Engineer: The target is the bacterial arsenical resistance operon repressor.

Target sequence: MEQFAQIFKSLSDPIRLRIVMLLQNEGELCVCDLMAVLGLPQSTVSRHLAYLKRNGWVSDRRQGIWMKYRVSSDCSPLCTDLMKSLLRHAAESHEAERDRSSLESFLKAKSRPCQ

Starting binder sequence: SNPYSEEELLAIGSDFLKYYEHQLRELAPEELPEAVAQIIRLIEEDEDDDDEENLEEAVAGLKVAKEAIERRNQ

Predicted structure:
Amino acid sequence: MEQFAQIFKSLSDPIRLRIVMLLQNEGELCVCDLMAVLGLPQSTVSRHLAYLKRNGWVSDRRQGIWMKYRVSSDCSPLCTDLMKSLLRHAAESHEAERDRSSLESFLKAKSRPCQ
Amino acid sequence: SNPYSEEELLAIGSDFLKYYEHQLRELAPEELPEAVAQIIRLIEEDEDDDDEENLEEAVAGLKVAKEAIERRNQ
Repeated sequence: MEQFAQIFKSLSDPIRLRIVMLLQNEGELCVCDLMAVLGLPQSTVSRHLAYLKRNGWVSDRRQGIWMKYRVSSDCSPLCTDLMKSLLRHAAESHEAERDRSSLESFLKAKSRPCQ
Repeated sequence: SNPYSEEELLAIGSDFLKYYEHQLRELAPEELPEAVAQIIRLIEEDEDDDDEENLEEAVAGLKVAKEAIERRNQ
């Protein structure tokens, strides 16, 4: 039961919910992308990403000197089902649309992958 | 309180420092402990603190990682 409780606890934070939705929608992002969209410092974004990674929601890979993050392909069946529910129920919210629009604008204006 | 072993905390702290690799890679080894201490202070000052357990885990991990760097520098 502790493992399942940790999965739900991982999503019991608005910042972490926004991060997983942004990653699921775009596929793969850097810390700088998330900082720009969320309007949050590197220390805050990094702390929430580390928590999500430790709990199996996100994975990282190295691209040159930069780290990229995505929703983990090894996410447990419970994580997968919760993500589907989250997308179905939250994707059309005002906040989710604002995040999606902000990300699109940021990526379009961005001249380099990550800085 | 923190349920992690020292080995697990080292892994947490080391993994966290990957988010700062770009900033840290140009520092001399003797400069690293103070840089990590600055990161710890930024986390401890985080006003978006609905999740005290997450904050405490990150700080505990970074402190263990900082200590490991200090021992390696000796």

Analyst: All structures and binding effects discussed here are computed predictions, and none is a measurement.

Engineer: The binder's loop residue Asp48 only grazes target Ile15. What does p.Asp48Asn do?

Analyst: It is predicted to leave the stability of the complex about the same. The neutral Asn48 rests against target Leu40, and binder His22 gains a hydrogen bond to the backbone of target Gln115, but neither brings an evident benefit. The starting design stays.

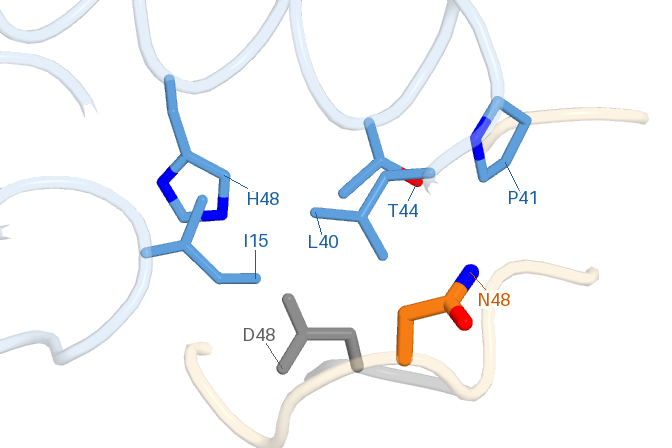
Binder substitution p.Asp48Asn is shown with the old side chain in gray, the new one in orange, and target residues including Ile15 and Leu40 in blue. In every panel, a dashed line is a polar contact in that particular model; only those that persist from model to model count as bonds in the text.

Engineer: Binder Phe16 lies against target Ser46 and Arg47, binder Arg25 brushes target Ile65, and binder Asp51 forms a salt bridge with target Arg16. What about p.Phe16Ala + p.Arg25Asn + p.Asp51Asn?

Analyst: This mutant is predicted to destabilize the complex greatly and is dropped. No reliable binding arrangement emerges, so its contacts are unknown. Losing a large side chain and a salt bridge together may be too much, though no single substitution can be blamed.

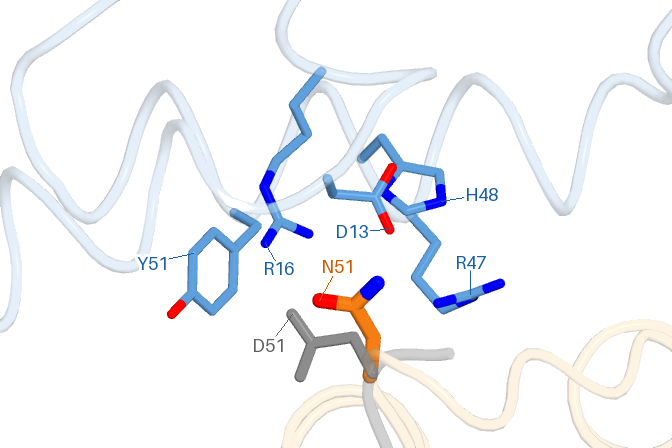
Binder p.Asp51Asn is overlaid on the earlier design's pose, near target Asp13 and Arg16.

Engineer: On the binder's first helix, Tyr19 contacts target Val31, Ser46, Leu49, Ala50 and Tyr69. It hydrogen-bonds to the backbone of target Ala50, while its own backbone bonds to target Gln42. How does p.Tyr19Arg fare?

Analyst: A large destabilization is predicted, so the starting design stands. The binder can no longer be placed with confidence. A long, charged side chain probably suits this partly nonpolar patch poorly.

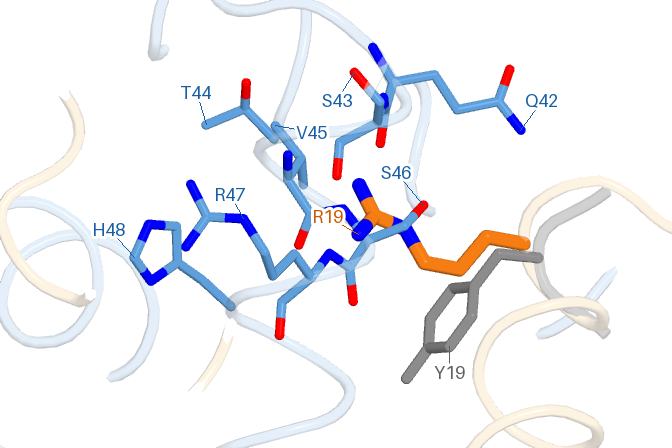
Binder p.Tyr19Arg is superimposed on the earlier design's pose, with target Gln42, Ser46 and Arg47.

Engineer: What does p.Phe16Ser do to the first helix, where the ring meets target Ser46 and Arg47?

Analyst: Predicted stability is essentially unchanged, and the substitution is not kept. Ser16 hardly reaches target Ala50, and binder Tyr20 loses its hydrogen bond to the backbone of target Ser43. The ring apparently contributes little in this design, despite its contacts.

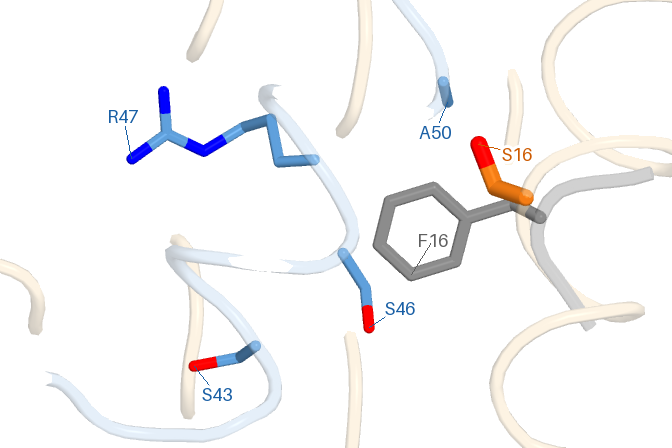
Binder p.Phe16Ser appears beside target Ser46, Arg47 and Ala50.

Engineer: Consider p.Tyr19Asn + p.Leu42Glu. The tyrosine occupies the patch around target Val31 and Tyr69, while the leucine, on the second helix, skims target Ser43.

Analyst: The pair is predicted to stabilize the complex greatly, making this the best design so far. Asn19 keeps contact with target Val31 and Tyr69, retains the backbone bond to target Gln42, and adds a hydrogen bond to that Tyr69. Glu42 still only skims the serine. Binder Phe16 and Lys18 gain contacts with target Ser43 and Met67, respectively. A compact amide may fit the patch better than a bulky ring, but the two substitutions are not tested separately.

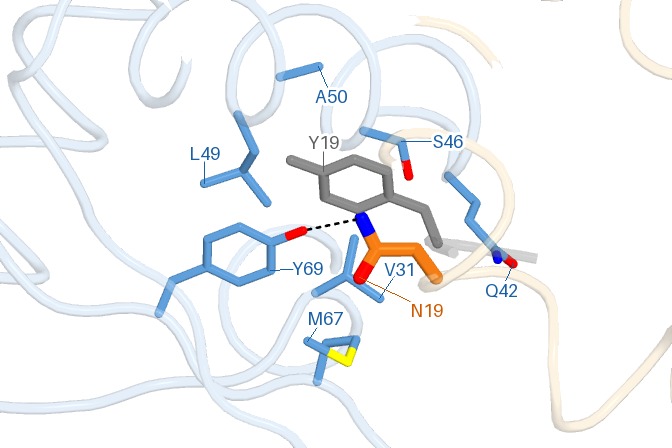
Binder p.Tyr19Asn is shown among target Val31, Gln42, Ser46 and Tyr69.

Engineer: Binder Phe16 now touches target Ser43, Ser46 and Arg47. Binder Lys18 leans on target Met67, close to the like charge of target Lys53. What follows from p.Phe16Ser + p.Lys18Tyr?

Analyst: Together they are predicted to destabilize the complex, and neither is retained. Ser16 makes only glancing contact with target Ala50, as does Tyr18 with target Met67. Reduced packing may be the cause, although the serine is tolerated in the starting design, so the cost could lie with the tyrosine or the changed surroundings.

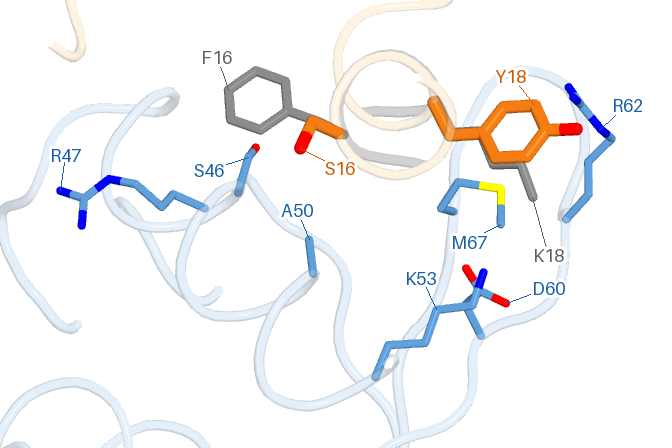
Binder p.Phe16Ser + p.Lys18Tyr is drawn with target Ser46, Ala50, Lys53 and Met67.

Engineer: And p.Ile43Tyr + p.Glu57Asp? The isoleucine, on the second helix, lightly touches target Ser43 and Arg47. The glutamate, on the third, pairs with target Arg54.

Analyst: The prediction is a less stable complex, so both are discarded. Tyr43 packs more fully against the same two residues, but Asp57 has no lasting partner, and binder Ile12 also loses contact with target Arg54. The shorter acid probably cannot reach the arginine, and the added ring may disturb neighboring packing.

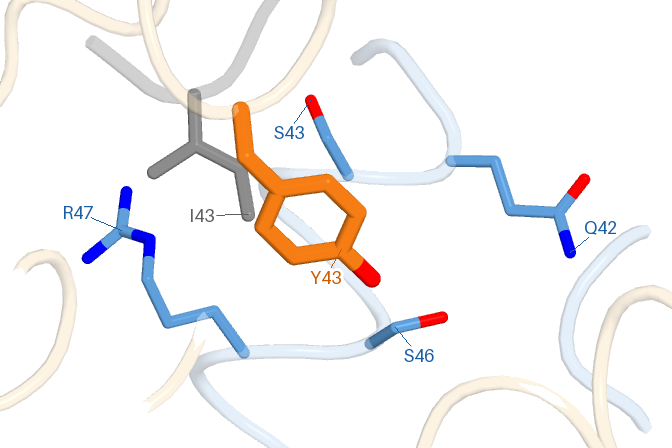
Binder p.Ile43Tyr is seen next to target Ser43 and Arg47.

Engineer: Binder Ile12, on the first helix, rests on target Arg54, and binder Leu55, on the third, rests on target Arg47. What happens with p.Ile12Val + p.Leu55Phe?

Analyst: This mutant is predicted to destabilize the complex and is set aside. Val12 still meets target Arg54, while Phe55 scarcely contacts target Arg47. Valine offers less surface, and the rigid ring may fit the arginine less well than leucine does.

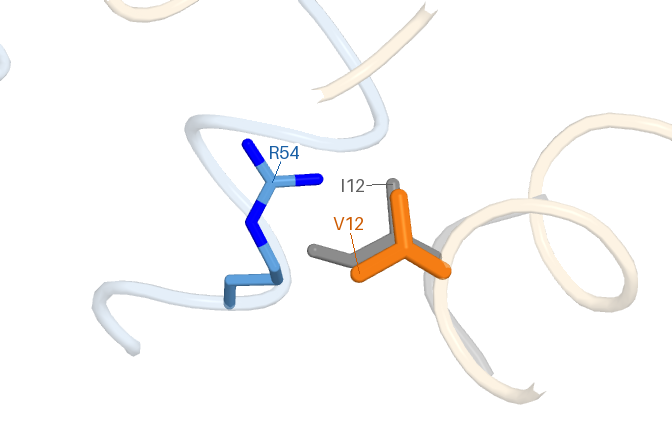
Binder p.Ile12Val is shown with target Arg54.

Engineer: Binder Asn19 sits against target Val31 and Tyr69, with hydrogen bonds to target Gln42 and Tyr69. What is the effect of p.Asn19Asp?

Analyst: It is predicted to destabilize the complex severely, so asparagine stays. There is no trustworthy pose to inspect. Aspartate has nearly the same shape, but it is charged and its side chain cannot donate a hydrogen bond. Taken with the arginine result, this suggests that the site tolerates neither charge.

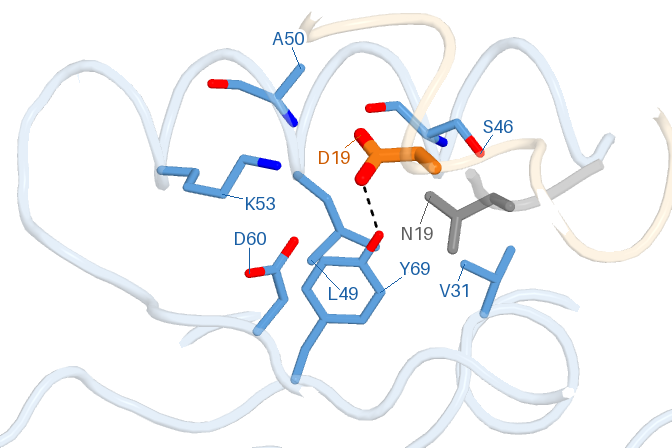
Binder p.Asn19Asp appears with target Val31, Ser46, Asp60 and Tyr69.

Engineer: How about p.Phe16Ile, replacing the ring that lies on target Ser43, Ser46 and Arg47?

Analyst: A large stabilization of the complex is predicted, and this becomes the best design so far. Ile16 keeps the contacts with target Ser46 and Arg47. Binder Ile43 now settles against target Ser43 and Arg47, and binder Asn54 hydrogen-bonds to that arginine. Isoleucine may preserve nonpolar packing that serine cannot supply, while leaving the other helices more room than phenylalanine does.

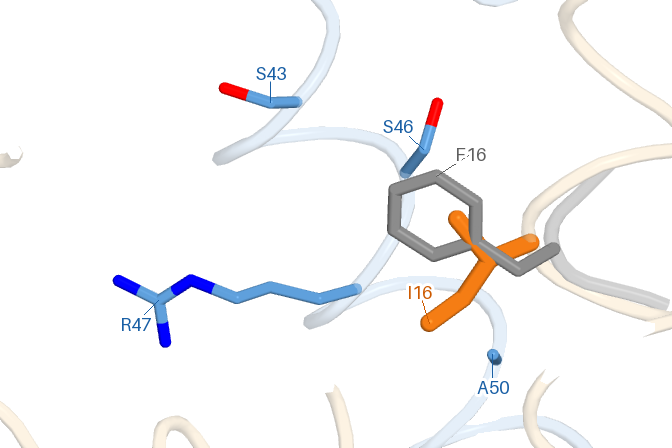
Binder p.Phe16Ile is shown beside target Ser43, Ser46, Arg47 and Ala50.

Engineer: In the binder's loop, Asp46 hydrogen-bonds to target Thr44 and pairs with target Arg47. Binder Asp51 pairs with target Arg16, near the like charge of target Asp13. What does p.Asp46Trp + p.Asp51Gln give?

Analyst: It is predicted to destabilize the complex, so both aspartates remain. Trp46 covers target Leu40, Pro41 and Thr44, and Gln51 touches target Asp13. Binder Glu42 gains hydrogen bonds to target Ser43, but the new contacts apparently do not repay the lost salt bridges.

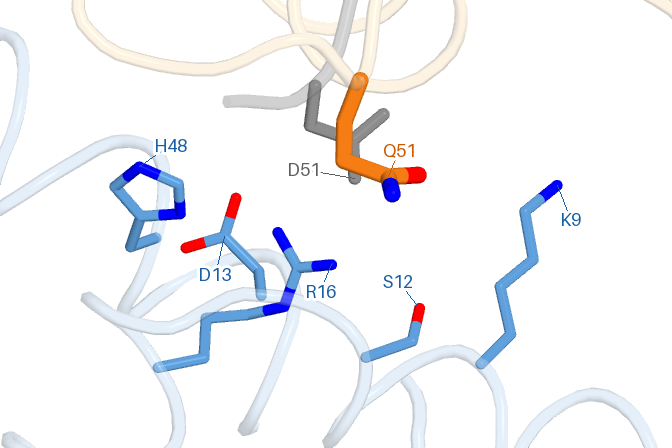
Binder p.Asp51Gln is drawn near target Lys9, Asp13 and Arg16.

Engineer: Binder Ile12 contacts target Arg54, binder Asp48 has no steady partner, and binder Leu55 now just grazes target Arg47. What about p.Ile12Leu + p.Asp48Asn + p.Leu55Lys?

Analyst: The combination is predicted to stabilize the complex and is carried forward as the best design so far. Leu12 moves to target Ala50. Target Arg54 gains packing from binder Tyr4 and trades its salt bridge with binder Glu57 for one with binder Glu8. Asn48 meets target Leu40 and Pro41, and Lys55 lies along target Arg47 despite their like charges. Broader packing may explain the gain, but the credit belongs to the set, since p.Asp48Asn alone makes little difference in the starting design.

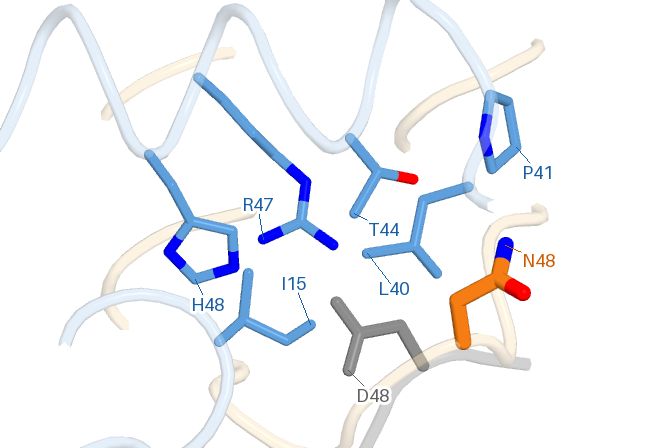
Binder p.Asp48Asn is seen with target Ile15, Leu40 and Pro41.

Engineer: Take p.Lys18Gln + p.Asn54Ile. The lysine touches target Met67 near target Lys53, and the asparagine, on the third helix, hydrogen-bonds to target Arg47.

Analyst: Destabilization is predicted, so neither is adopted. Gln18 keeps its contact with target Met67 and hydrogen-bonds to target Asp60, while Ile54 lies against target His48 and Tyr51. The asparagine's bond to target Arg47 disappears, as does the salt bridge from binder Glu21 to target Arg62. Those losses may outweigh the relief of charge repulsion.

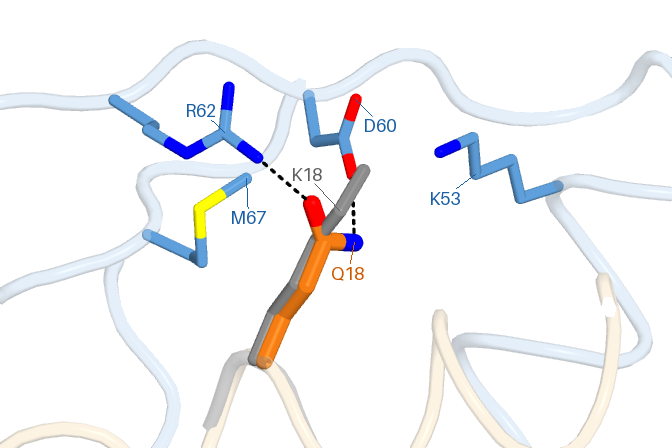
Binder p.Lys18Gln is shown among target Lys53, Asp60, Arg62 and Met67.

Engineer: Binder Leu12 touches target Ala50, binder Asp51 pairs with target Arg16, and binder Asn54 bonds to target Arg47. How does p.Leu12Ile + p.Asp51Asn + p.Asn54Gln compare?

Analyst: The complex is predicted to be about as stable as before, and the best design so far is unchanged. Ile12 returns to target Arg54, which swaps binder Tyr4 and Glu8 for binder Glu57. Asn51 hydrogen-bonds to target Asp13 and Arg16, and Gln54 to target Arg47 and His48. The exchanges seem to balance, perhaps because these arginines all keep polar partners.

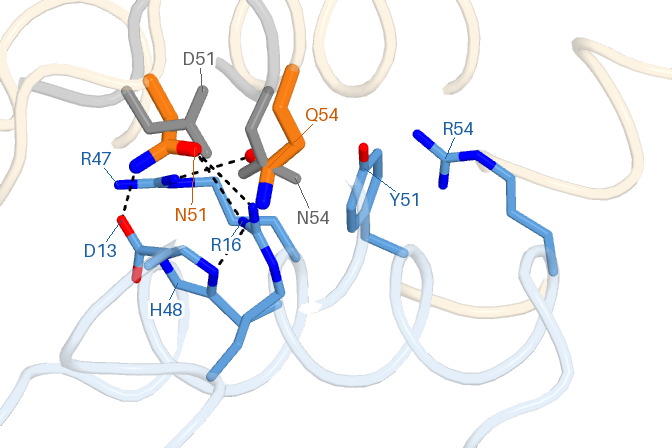
Binder p.Asp51Asn + p.Asn54Gln appears with target Asp13, Arg16, Arg47 and His48.

Engineer: Binder Asp46 bonds to target Thr44 and pairs with target Arg47, which binder Lys55 also touches. What comes of p.Asp46Arg + p.Lys55Val?

Analyst: This mutant is predicted to destabilize the complex and is not kept. Arg46 finds no lasting contact, while Val55 still packs against target Arg47. The likely cost is replacing that arginine's acidic partner with a positive charge, though the valine's share is unknown.

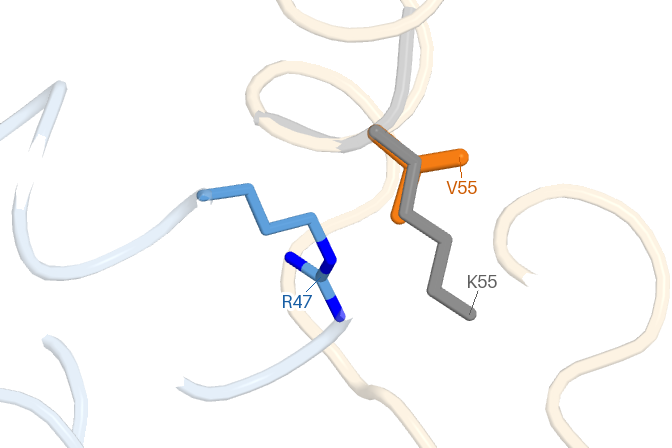
Binder p.Lys55Val is drawn beside target Arg47.

Engineer: Binder Asn19 now touches target Val31 and hydrogen-bonds to target Gln42, Ser46 and Tyr69. Binder Arg25 rests on target Ile65, and binder Glu42 on target Ser43. What about p.Asn19His + p.Arg25Pro + p.Glu42Ile?

Analyst: These are predicted to destabilize the complex greatly, and all are dropped. His19 preserves the hydrogen bonds and adds contact with target Leu49, so its contacts do not explain the result. Pro25 loses touch with the target, Ile42 hardly reaches target Ser43, and the binder shifts, losing the packing of its Ile43. Proline may distort the first helix, but its effect is not isolated.

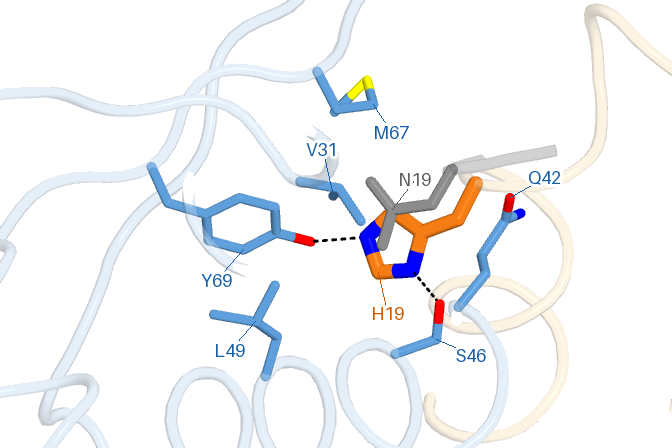
Binder p.Asn19His is shown with target Val31, Ser46, Leu49 and Tyr69.

Engineer: Which design is best overall?

Analyst: It is the one carrying p.Ile12Leu + p.Phe16Ile + p.Tyr19Asn + p.Leu42Glu + p.Asp48Asn + p.Leu55Lys. It is predicted to form a far more stable complex than the starting design, with a confidently modelled interface.

Final binder sequence: SNPYSEEELLALGSDILKNYEHQLRELAPEELPEAVAQIIREIEEDENDDDEENKEEAVAGLKVAKEAIERRNQ

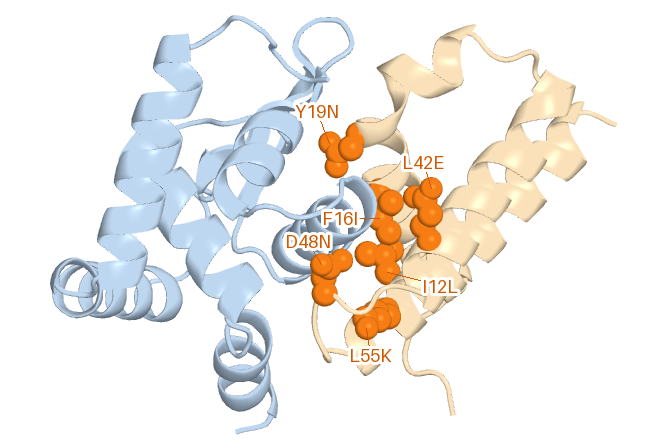
The whole final complex shows the target in pale blue, the binder in pale orange, and side chains that differ from the start as orange spheres.

Engineer: What does this target want from a binder?

Analyst: The predictions favor compact side chains at two positions on the binder's first helix. Position 16 prefers nonpolar isoleucine against target Ser46 and Arg47, the only gain traced to a single substitution. Position 19 is suited by neutral asparagine, touching target Val31 and hydrogen-bonding to target Ser46 and Tyr69, although its gain comes together with binder Glu42.

Around them, the predictions favor partners for the target's arginines. Target Arg47 takes an acid at binder position 46, a hydrogen-bonding amide at 54 and nonpolar packing from 43. Target Arg16 takes aspartate, or possibly asparagine, at binder position 51, and target Arg54 takes a glutamate at binder position 8 or 57.

The clearest thing to avoid is a charge at binder position 19. Combined mutants also argue, less firmly, against proline in the first helix and against trading the binder's polar bonds to these arginines for bulk.